# Side-chain replacements in a minibinder against a Bacillota nucleotidyltransferase domain

The starting design was an 80-residue, three-helix minibinder set against a nucleotidyltransferase domain-containing protein from Bacillota.

Target sequence: MEKIIVESITKEFDPYLIALFGSAARGELGEDSDIDIAFLTEKKIDSYQVFLLAQTMGEQLRRPVDLINLDEVSTVFQSQIVSTYRLLYCSDQKKRKLFEILVLKKYAKLNEERQIVLDRIAREGTIYGK

Starting binder: MEEKSSFLEELRRRRRERRKKAKPLSKKFFKHYKELRKEAKESGDEDGEEYLRKLYRRFMRYVRRFFEDEEEEEKLLEDQ

Computed backbone of the complex, before any changes:
């Protein structure tokens, strides 16, 4: 399983990081569970080719596969994945650590500003009070 | 209001960026999907048609899961 994942993604996208997340990362793959895979690369990539590779790997692994470029998903999703993922491959620990730091900073800033808006809603029933 | 405005601008920028990627992605999928569905129908390939229905559902879930905004971020942008 993991060898196919690493070889397939490396060949296509030249990643510096490949990781499992979700059920696969926790060792909790059920019969209905997808294999959730994230990667990071410095190359510009076509998101449709990412989807197509996931389908190809799903046929080889005989399980549904979701594959994502971690740089393309929301800050909330990035934070959830980075806090729980299990590394399969990493060729540049420095880039990985910088990415993790950036995600934590963005998530902290997002939560701080979101809390301001949520507090206003709780007091006034609207996002914008005047 | 400068911090609040900067936060909302960043959310809008991220949503625009994600939507920019999602739109051409969906266009490529639907073009390819339509071609494959036509071929399967014309050849009477019922297994191929079932596979394509499953693929369509997987693609729509994939886009919703990874390229749509979180509900909370979307609500904040809509409630302006």
């Amino acid at each position: 399983m993991e060898k196919i994942i690493v070889e397939s993604i490396t060949k296509e996208f030249d990643p510096y990081l490949i990781a499992l997340f979700g059920s696969a990362a926790r060792g909790e793959l059920g019969e209905d569970s997808d294999i959730d895979i994230a990667f990071l690369t410095e190359k510009k990539i076509d998101s449709y080719q990412v989807f197509l590779l996931a389908q190809t790997m799903g046929e080889q692994l005989r399980r549904p596969v979701d594959l994502i470029n971690l740089d393309e998903v929301s800050t909330v999703f990035q934070s959830q994945i980075v806090s729980t993922y299990r590394l399969l491959y990493c060729s540049d620990q420095k880039k990985r650590k910088l990415f993790e730091i950036l995600v934590l900073k963005k998530y902290a800033k997002l939560n701080e500003e979101r809390q301001i808006v949520l507090d206003r809603i709780a007091r006034e029933g609207t996002i914008y009070g005047k | 209001m400068e911090e609040k405005s900067s936060f909302l601008e960043e959310l809008r920028r991220r949503r625009r960026e994600r939507r920019k990627k999602a739109k051409p992605l969906s266009k490529k999928f639907f073009k390819h999907y339509k071609e494959l569905r036509k071929e399967a129908k014309e050849s009477g390939d019922e297994d191929g048609e079932e596979y394509l229905r499953k693929l369509y559902r997987r693609f729509m879930r994939y886009v919703r899961r990874f390229f749509e905004d979180e509900e909370e971020e979307e609500k904040l942008l809509e409630d302006q």

All structures and outcomes described here came from calculation, with no experimental measurement.

The binder's first helix ran from target Tyr128, past Ser74, to Tyr48. Its second helix laid Leu55, Phe59 and Tyr62 against target Phe51 and directed arginines toward target Asp34, Asp36 and Asp66. The third helix reached target Val76 and Arg114. Each variant was compared with the parent sequence, the best design up to that point.

## Arginine 18 to aspartate

Changing arginine 18 to aspartate left predicted binding essentially unchanged. In the first helix, Arg18 had rested against target Ser74, whereas the short aspartate found no lasting partner. The binder shifted and its Arg14 formed a salt bridge with target Glu113, which may have compensated. The parent sequence was kept.

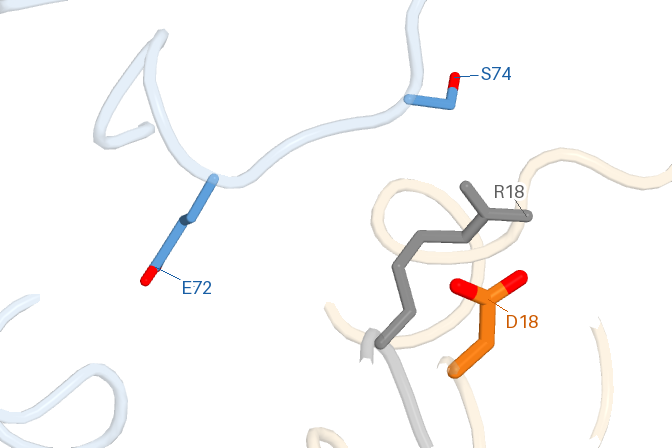
Arginine 18 to aspartate near target Glu72 and Ser74, with the old side chain gray, the new one orange and target residues blue. Dashes in these pictures mark polar contacts in a single prediction; the text goes by what most predictions agree on, which may be fewer bonds.

## Arginine 61 to glutamine and tyrosine 62 to isoleucine

Replacing arginine 61 with glutamine and tyrosine 62 with isoleucine was predicted to weaken binding greatly. In the second helix, Arg61 had paired with target Asp34, while Tyr62 had met target Phe51 and hydrogen-bonded to the Leu67 backbone. No reliable placement emerged for the variant. A charge and a ring disappeared together, so neither loss could be blamed alone.

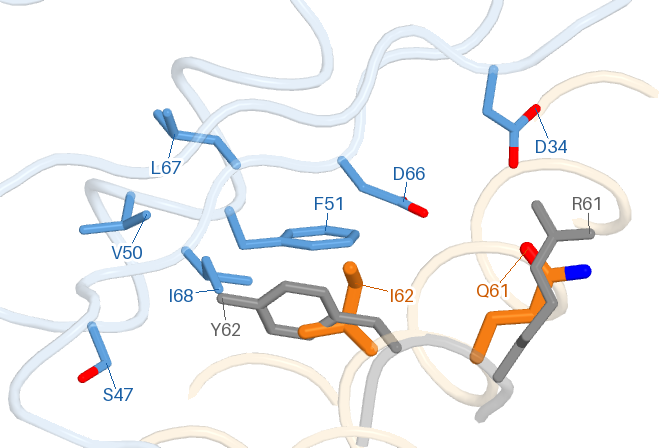
Arginine 61 to glutamine and tyrosine 62 to isoleucine, with target Asp34, Phe51 and Leu67.

## Tyrosine 62 to phenylalanine and aspartate 69 to glycine

The variant combining tyrosine 62 to phenylalanine with aspartate 69 to glycine scored above the parent sequence. Phe62 gave up the hydrogen bond to target Leu67 and settled against Ser47, Val50 and Phe51, a largely nonpolar patch suited to a ring without a hydroxyl. Loop residue Asp69 had lacked a steady partner, and Gly69 only grazed target Ser74 and Val76.

The binder moved, and the backbone of its Glu68 gained a hydrogen bond to target Ser74. Better ring packing or a more flexible loop could have been responsible. Both replacements were carried forward in the new parent sequence.

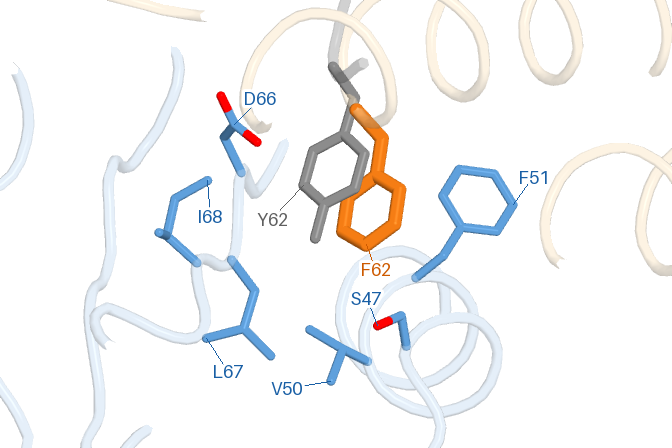
Tyrosine 62 to phenylalanine beside target Ser47, Val50 and Phe51.

## Arginine 14 to histidine and glutamate 70 to lysine

Together, arginine 14 to histidine and glutamate 70 to lysine were predicted to diminish binding. Arg14 had hydrogen-bonded to target Thr75 and the backbones of Asp71 and Val73. In the shifted complex, the shorter histidine merely brushed Thr75, and Lys70 lost the glutamate's faint contact with target Ser74. The missing hydrogen bonds offered a plausible cause, though the charge reversal may have contributed.

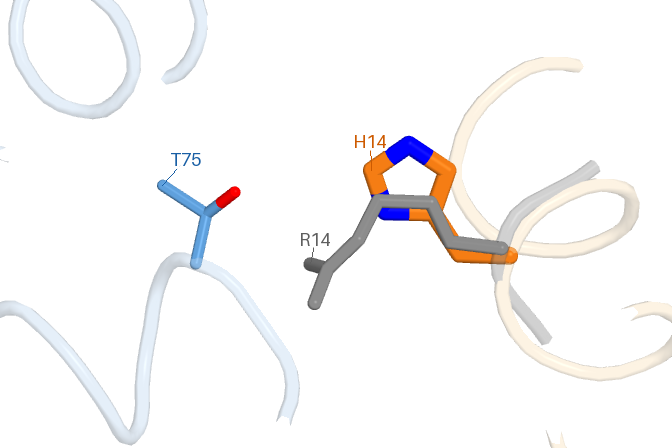
Arginine 14 to histidine near target Thr75, with the old binder overlaid on the new pose.

## Lysine 4 to tyrosine and leucine 55 to tyrosine

With lysine 4 to tyrosine and leucine 55 to tyrosine, the design scored below the parent sequence. Position 4 exchanged target Glu113 for Val117. Tyr55 kept the leucine's contacts with target Phe51 and Gln55 and added a hydrogen bond to Tyr48. However, the binder shifted and its Arg14 lost the bond to target Thr75, so the added bulk may have disturbed the wider fit.

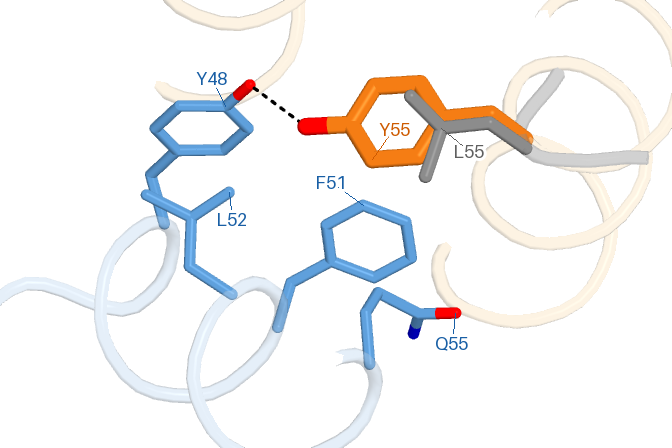
Leucine 55 to tyrosine among target Tyr48, Phe51 and Gln55.

## Glutamate 68 to leucine

Glutamate 68 to leucine made little difference to predicted binding. This loop glutamate had touched target Phe77 and bonded through its backbone to Ser74. Leucine maintained neither interaction, so the contacts did not explain the tolerance. Glu68 stayed.

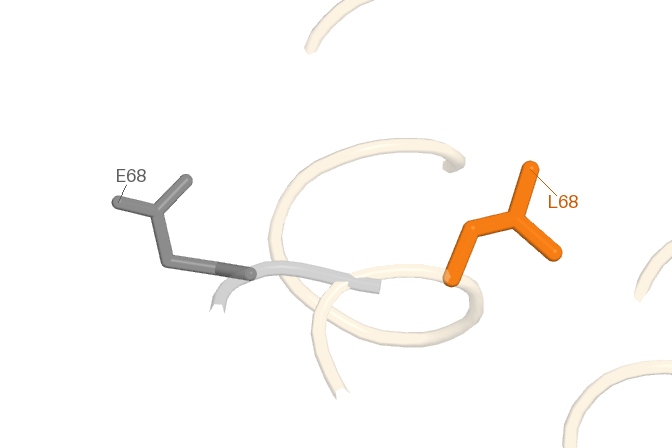
Glutamate 68 to leucine, with the old binder overlaid on the new pose and no target residue close enough to draw.

## Glutamate 3 to leucine and phenylalanine 59 to isoleucine

Changing glutamate 3 to leucine and phenylalanine 59 to isoleucine was predicted to weaken binding sharply. Glu3 had only skimmed target Lys109, whereas Phe59 had nestled against target Tyr48 and Phe51. The variant could not be positioned with confidence. Branched isoleucine cannot reproduce a flat aromatic face, making position 59 the likelier cause, although this pair did not isolate it.

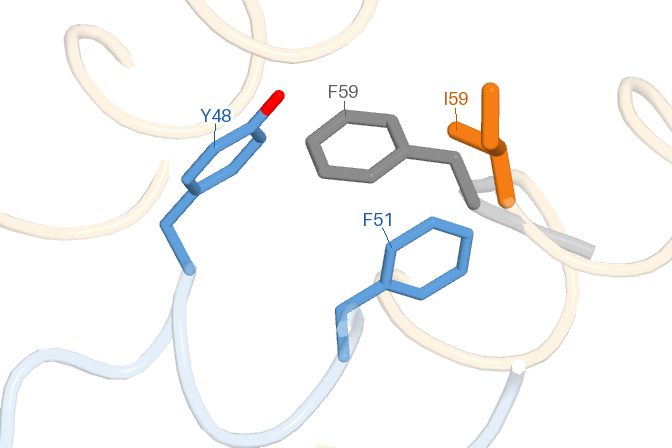
Phenylalanine 59 to isoleucine beside target Tyr48 and Phe51.

## Arginine 18 to aspartate alongside Phe62 and Gly69

Arginine 18 to aspartate, made in the current parent sequence, scored far below it. Arg18 now lay along target Glu72, Val73 and Ser74. Aspartate held none of these, the binder moved, and its Phe62 lost target Val50. The same replacement had been neutral when Arg18 touched only Ser74, suggesting that its cost depended on how much the pose relied on the arginine.

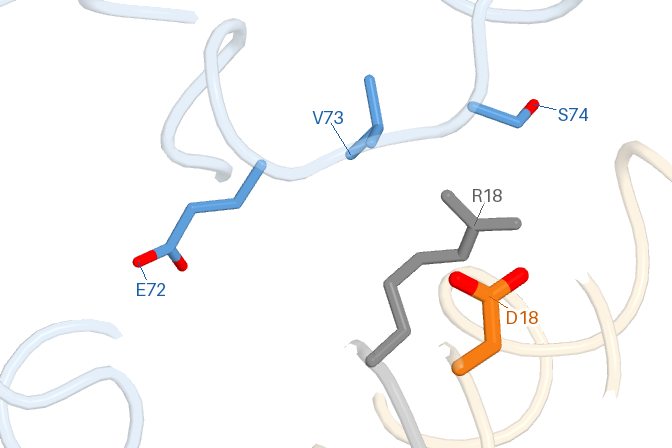
Arginine 18 to aspartate near target Glu72, Val73 and Ser74.

## Phenylalanine 29 to asparagine and arginine 58 to isoleucine

A large drop in predicted binding followed phenylalanine 29 to asparagine and arginine 58 to isoleucine. From the first helix, Phe29 had leaned on target Tyr48 and Phe51, while Arg58 had only light contact with target Phe51, Gln55 and Pro64. No dependable complex was obtained. Small, polar asparagine seemed a poor match for the aromatic patch, but the two effects were not separated.

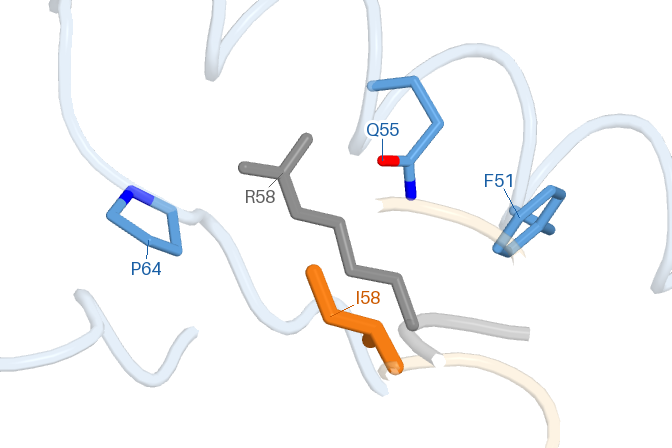
Arginine 58 to isoleucine near target Phe51, Gln55 and Pro64, with the variant overlaid on the earlier pose.

## Aspartate 79 to isoleucine and glutamine 80 to tyrosine

The variant bearing aspartate 79 to isoleucine and glutamine 80 to tyrosine scored level with the parent sequence. Neither original C-terminal residue had a stable partner. Both new side chains grazed target Val117, and Ile79 also reached Ile121, apparently too loosely to help. Neither was retained.

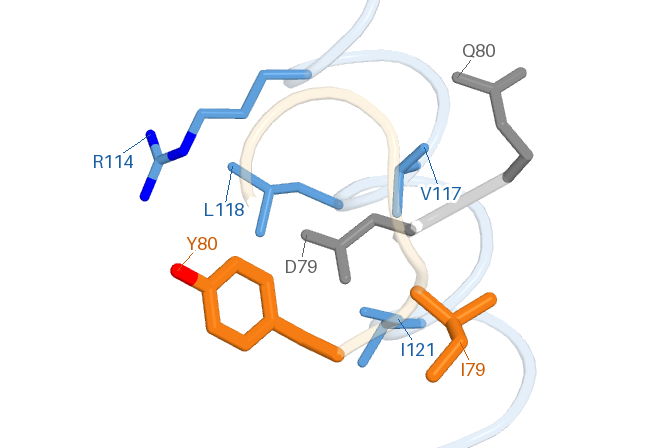
Aspartate 79 to isoleucine and glutamine 80 to tyrosine near target Val117 and Ile121, with the old binder overlaid on the new pose.

## Leucine 76 to alanine

Predicted binding held steady when leucine 76 was changed to alanine. In the third helix, leucine had pressed against target Leu110 and Arg114, while alanine only brushed these and Glu113. Binder Glu72 gained a salt bridge to target Arg114 and a hydrogen bond to Tyr107, perhaps offsetting the lost packing. Leucine remained in the parent sequence.

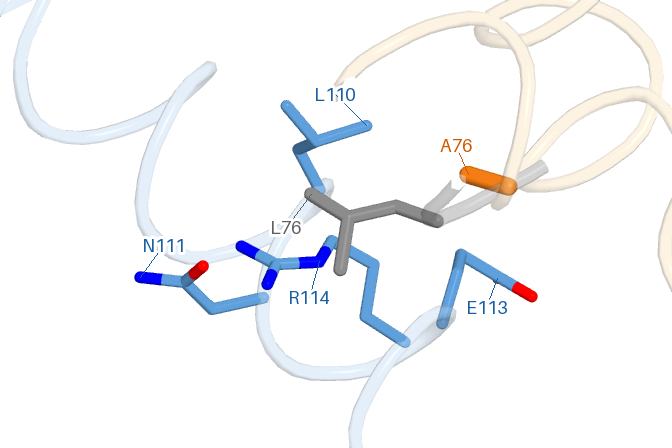
Leucine 76 to alanine beside target Leu110, Glu113 and Arg114.

## Arginine 61 to lysine

Arginine 61 to lysine had no appreciable effect on predicted binding. Lysine preserved the salt bridges to target Asp34 and Asp66, suggesting that either long, positive side chain suited this acidic patch. Arginine was kept.

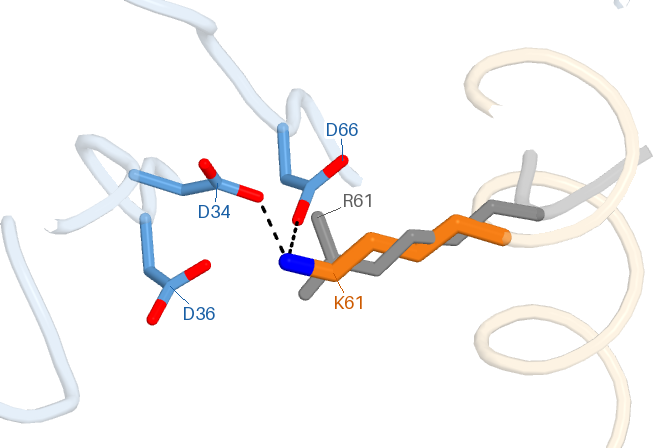
Arginine 61 to lysine facing target Asp34, Asp36 and Asp66.

## Phenylalanine 59 to glycine

On its own, phenylalanine 59 to glycine was predicted to diminish binding severely. The ring that had met target Tyr48 and Phe51 was gone, and no trustworthy binding arrangement was found. Glycine can also destabilize a helix, but the earlier isoleucine-containing variant was consistent with a need for the ring itself.

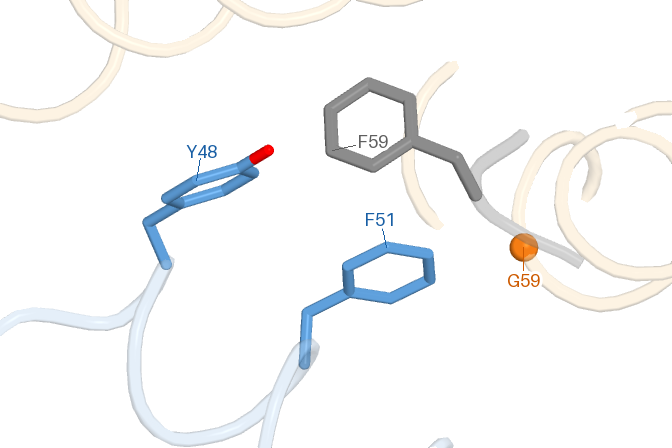
Phenylalanine 59 to glycine near target Tyr48 and Phe51, with the variant overlaid on the earlier pose.

## Arginine 61 to tyrosine

Replacing arginine 61 with tyrosine gave a variant that scored below the parent sequence. Tyrosine touched target Asp66 but could not form the salt bridges to Asp34 and Asp66. Since lysine had been tolerated, positive charge appeared to be what this position supplied.

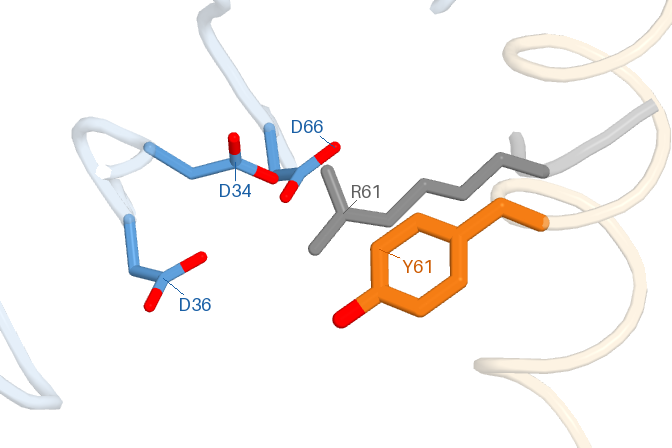
Arginine 61 to tyrosine facing target Asp34, Asp36 and Asp66.

## Leucine 76 to valine

Leucine 76 to valine was predicted to strengthen binding. Valine kept the contacts with target Leu110 and Arg114 and added Glu113, while binder Asp79 gained a salt bridge to target Arg120. Its intermediate size may have let the third helix sit more snugly than leucine did, while filling space that alanine left empty. This variant became the parent sequence.

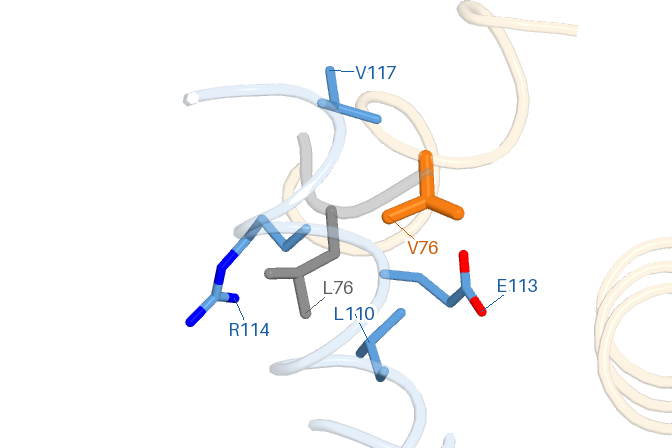
Leucine 76 to valine against target Leu110, Glu113 and Arg114, with the old binder overlaid on the new pose.

## Methionine 1 to aspartate and valine 76 to asparagine

The combination of methionine 1 to aspartate and valine 76 to asparagine scored far below the parent sequence. Position 1 had no persistent target contact in either form. Asn76 lost valine's hold on target Leu110, Glu113 and Arg114, and as the binder shifted, its Lys4 lost a salt bridge to Glu113. A polar amide in a nonpolar contact was the probable cause, though it was not tested alone.

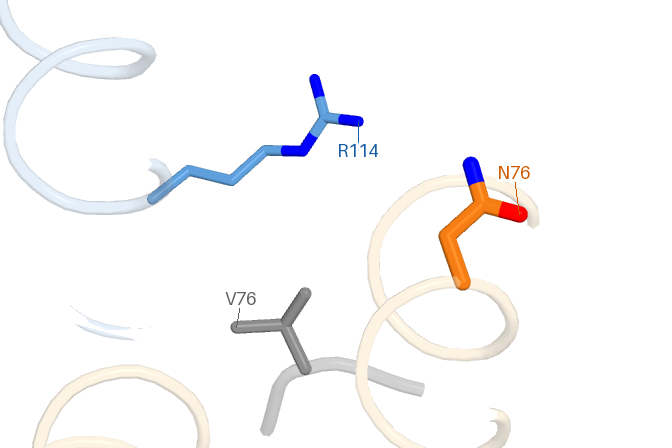
Valine 76 to asparagine near target Arg114, with the old binder overlaid on the new pose.

## Glutamate 68 to leucine and glutamate 72 to alanine

Pairing glutamate 68 to leucine with glutamate 72 to alanine was predicted to weaken binding. Leu68 again lost target Ser74 and Phe77. Ala72 gave up the glutamate's contact with target Val76 and its salt bridge to Arg114, and the binder moved. The earlier tolerance of Leu68 pointed toward position 72, although that comparison involved a different parent sequence.

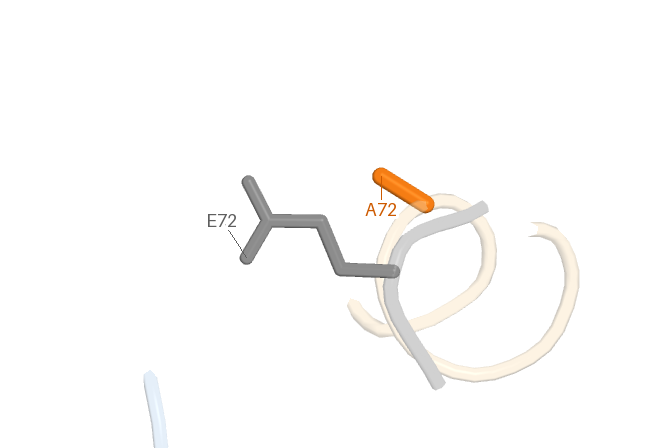
Glutamate 72 to alanine, with the old binder overlaid on the new pose and no target residue close enough to draw.

## The resulting design and the target's preferences

The best design carried tyrosine 62 to phenylalanine, aspartate 69 to glycine and leucine 76 to valine. It scored far above the starting design, and its interface was modelled with confidence.

Final binder: MEEKSSFLEELRRRRRERRKKAKPLSKKFFKHYKELRKEAKESGDEDGEEYLRKLYRRFMRFVRRFFEGEEEEEKVLEDQ

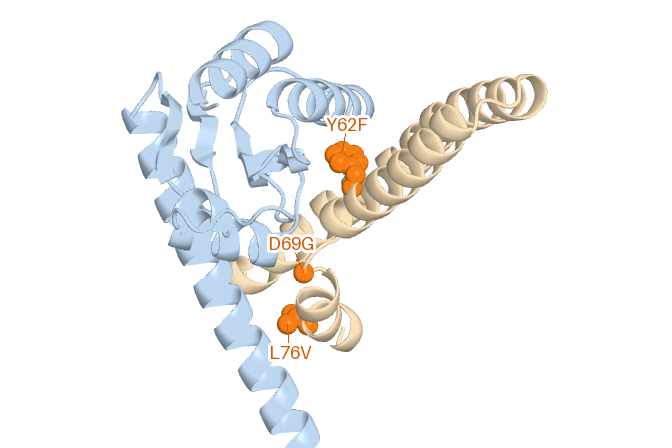
The whole final complex, with the target pale blue, the binder pale orange and side chains that differ from the start as orange spheres.

The predictions favored aromatic binder residues around target Tyr48, Val50 and Phe51. The evidence was most direct for Phe59, while support for Phe29 and Phe62, like that for Gly69 in the loop, came from paired replacements. Against target Leu110 and Arg114, binder position 76 did best with compact, nonpolar valine.

The favored polar contacts were arginine or lysine at binder position 61 facing the target's aspartates, and Arg18 along target residues 72 to 74. Less certainly, they included binder Arg14 bonding near target Thr75 and binder Glu72 pairing with target Arg114.

The predictions argued against removing the binder's aromatic rings, neutralizing position 61, or making position 18 acidic once its arginine was well engaged. Paired variants also cautioned against asparagine at 76 and against tyrosines at 4 and 55 together. Extra hydrophobic bulk at the binder's C-terminus brought no predicted gain.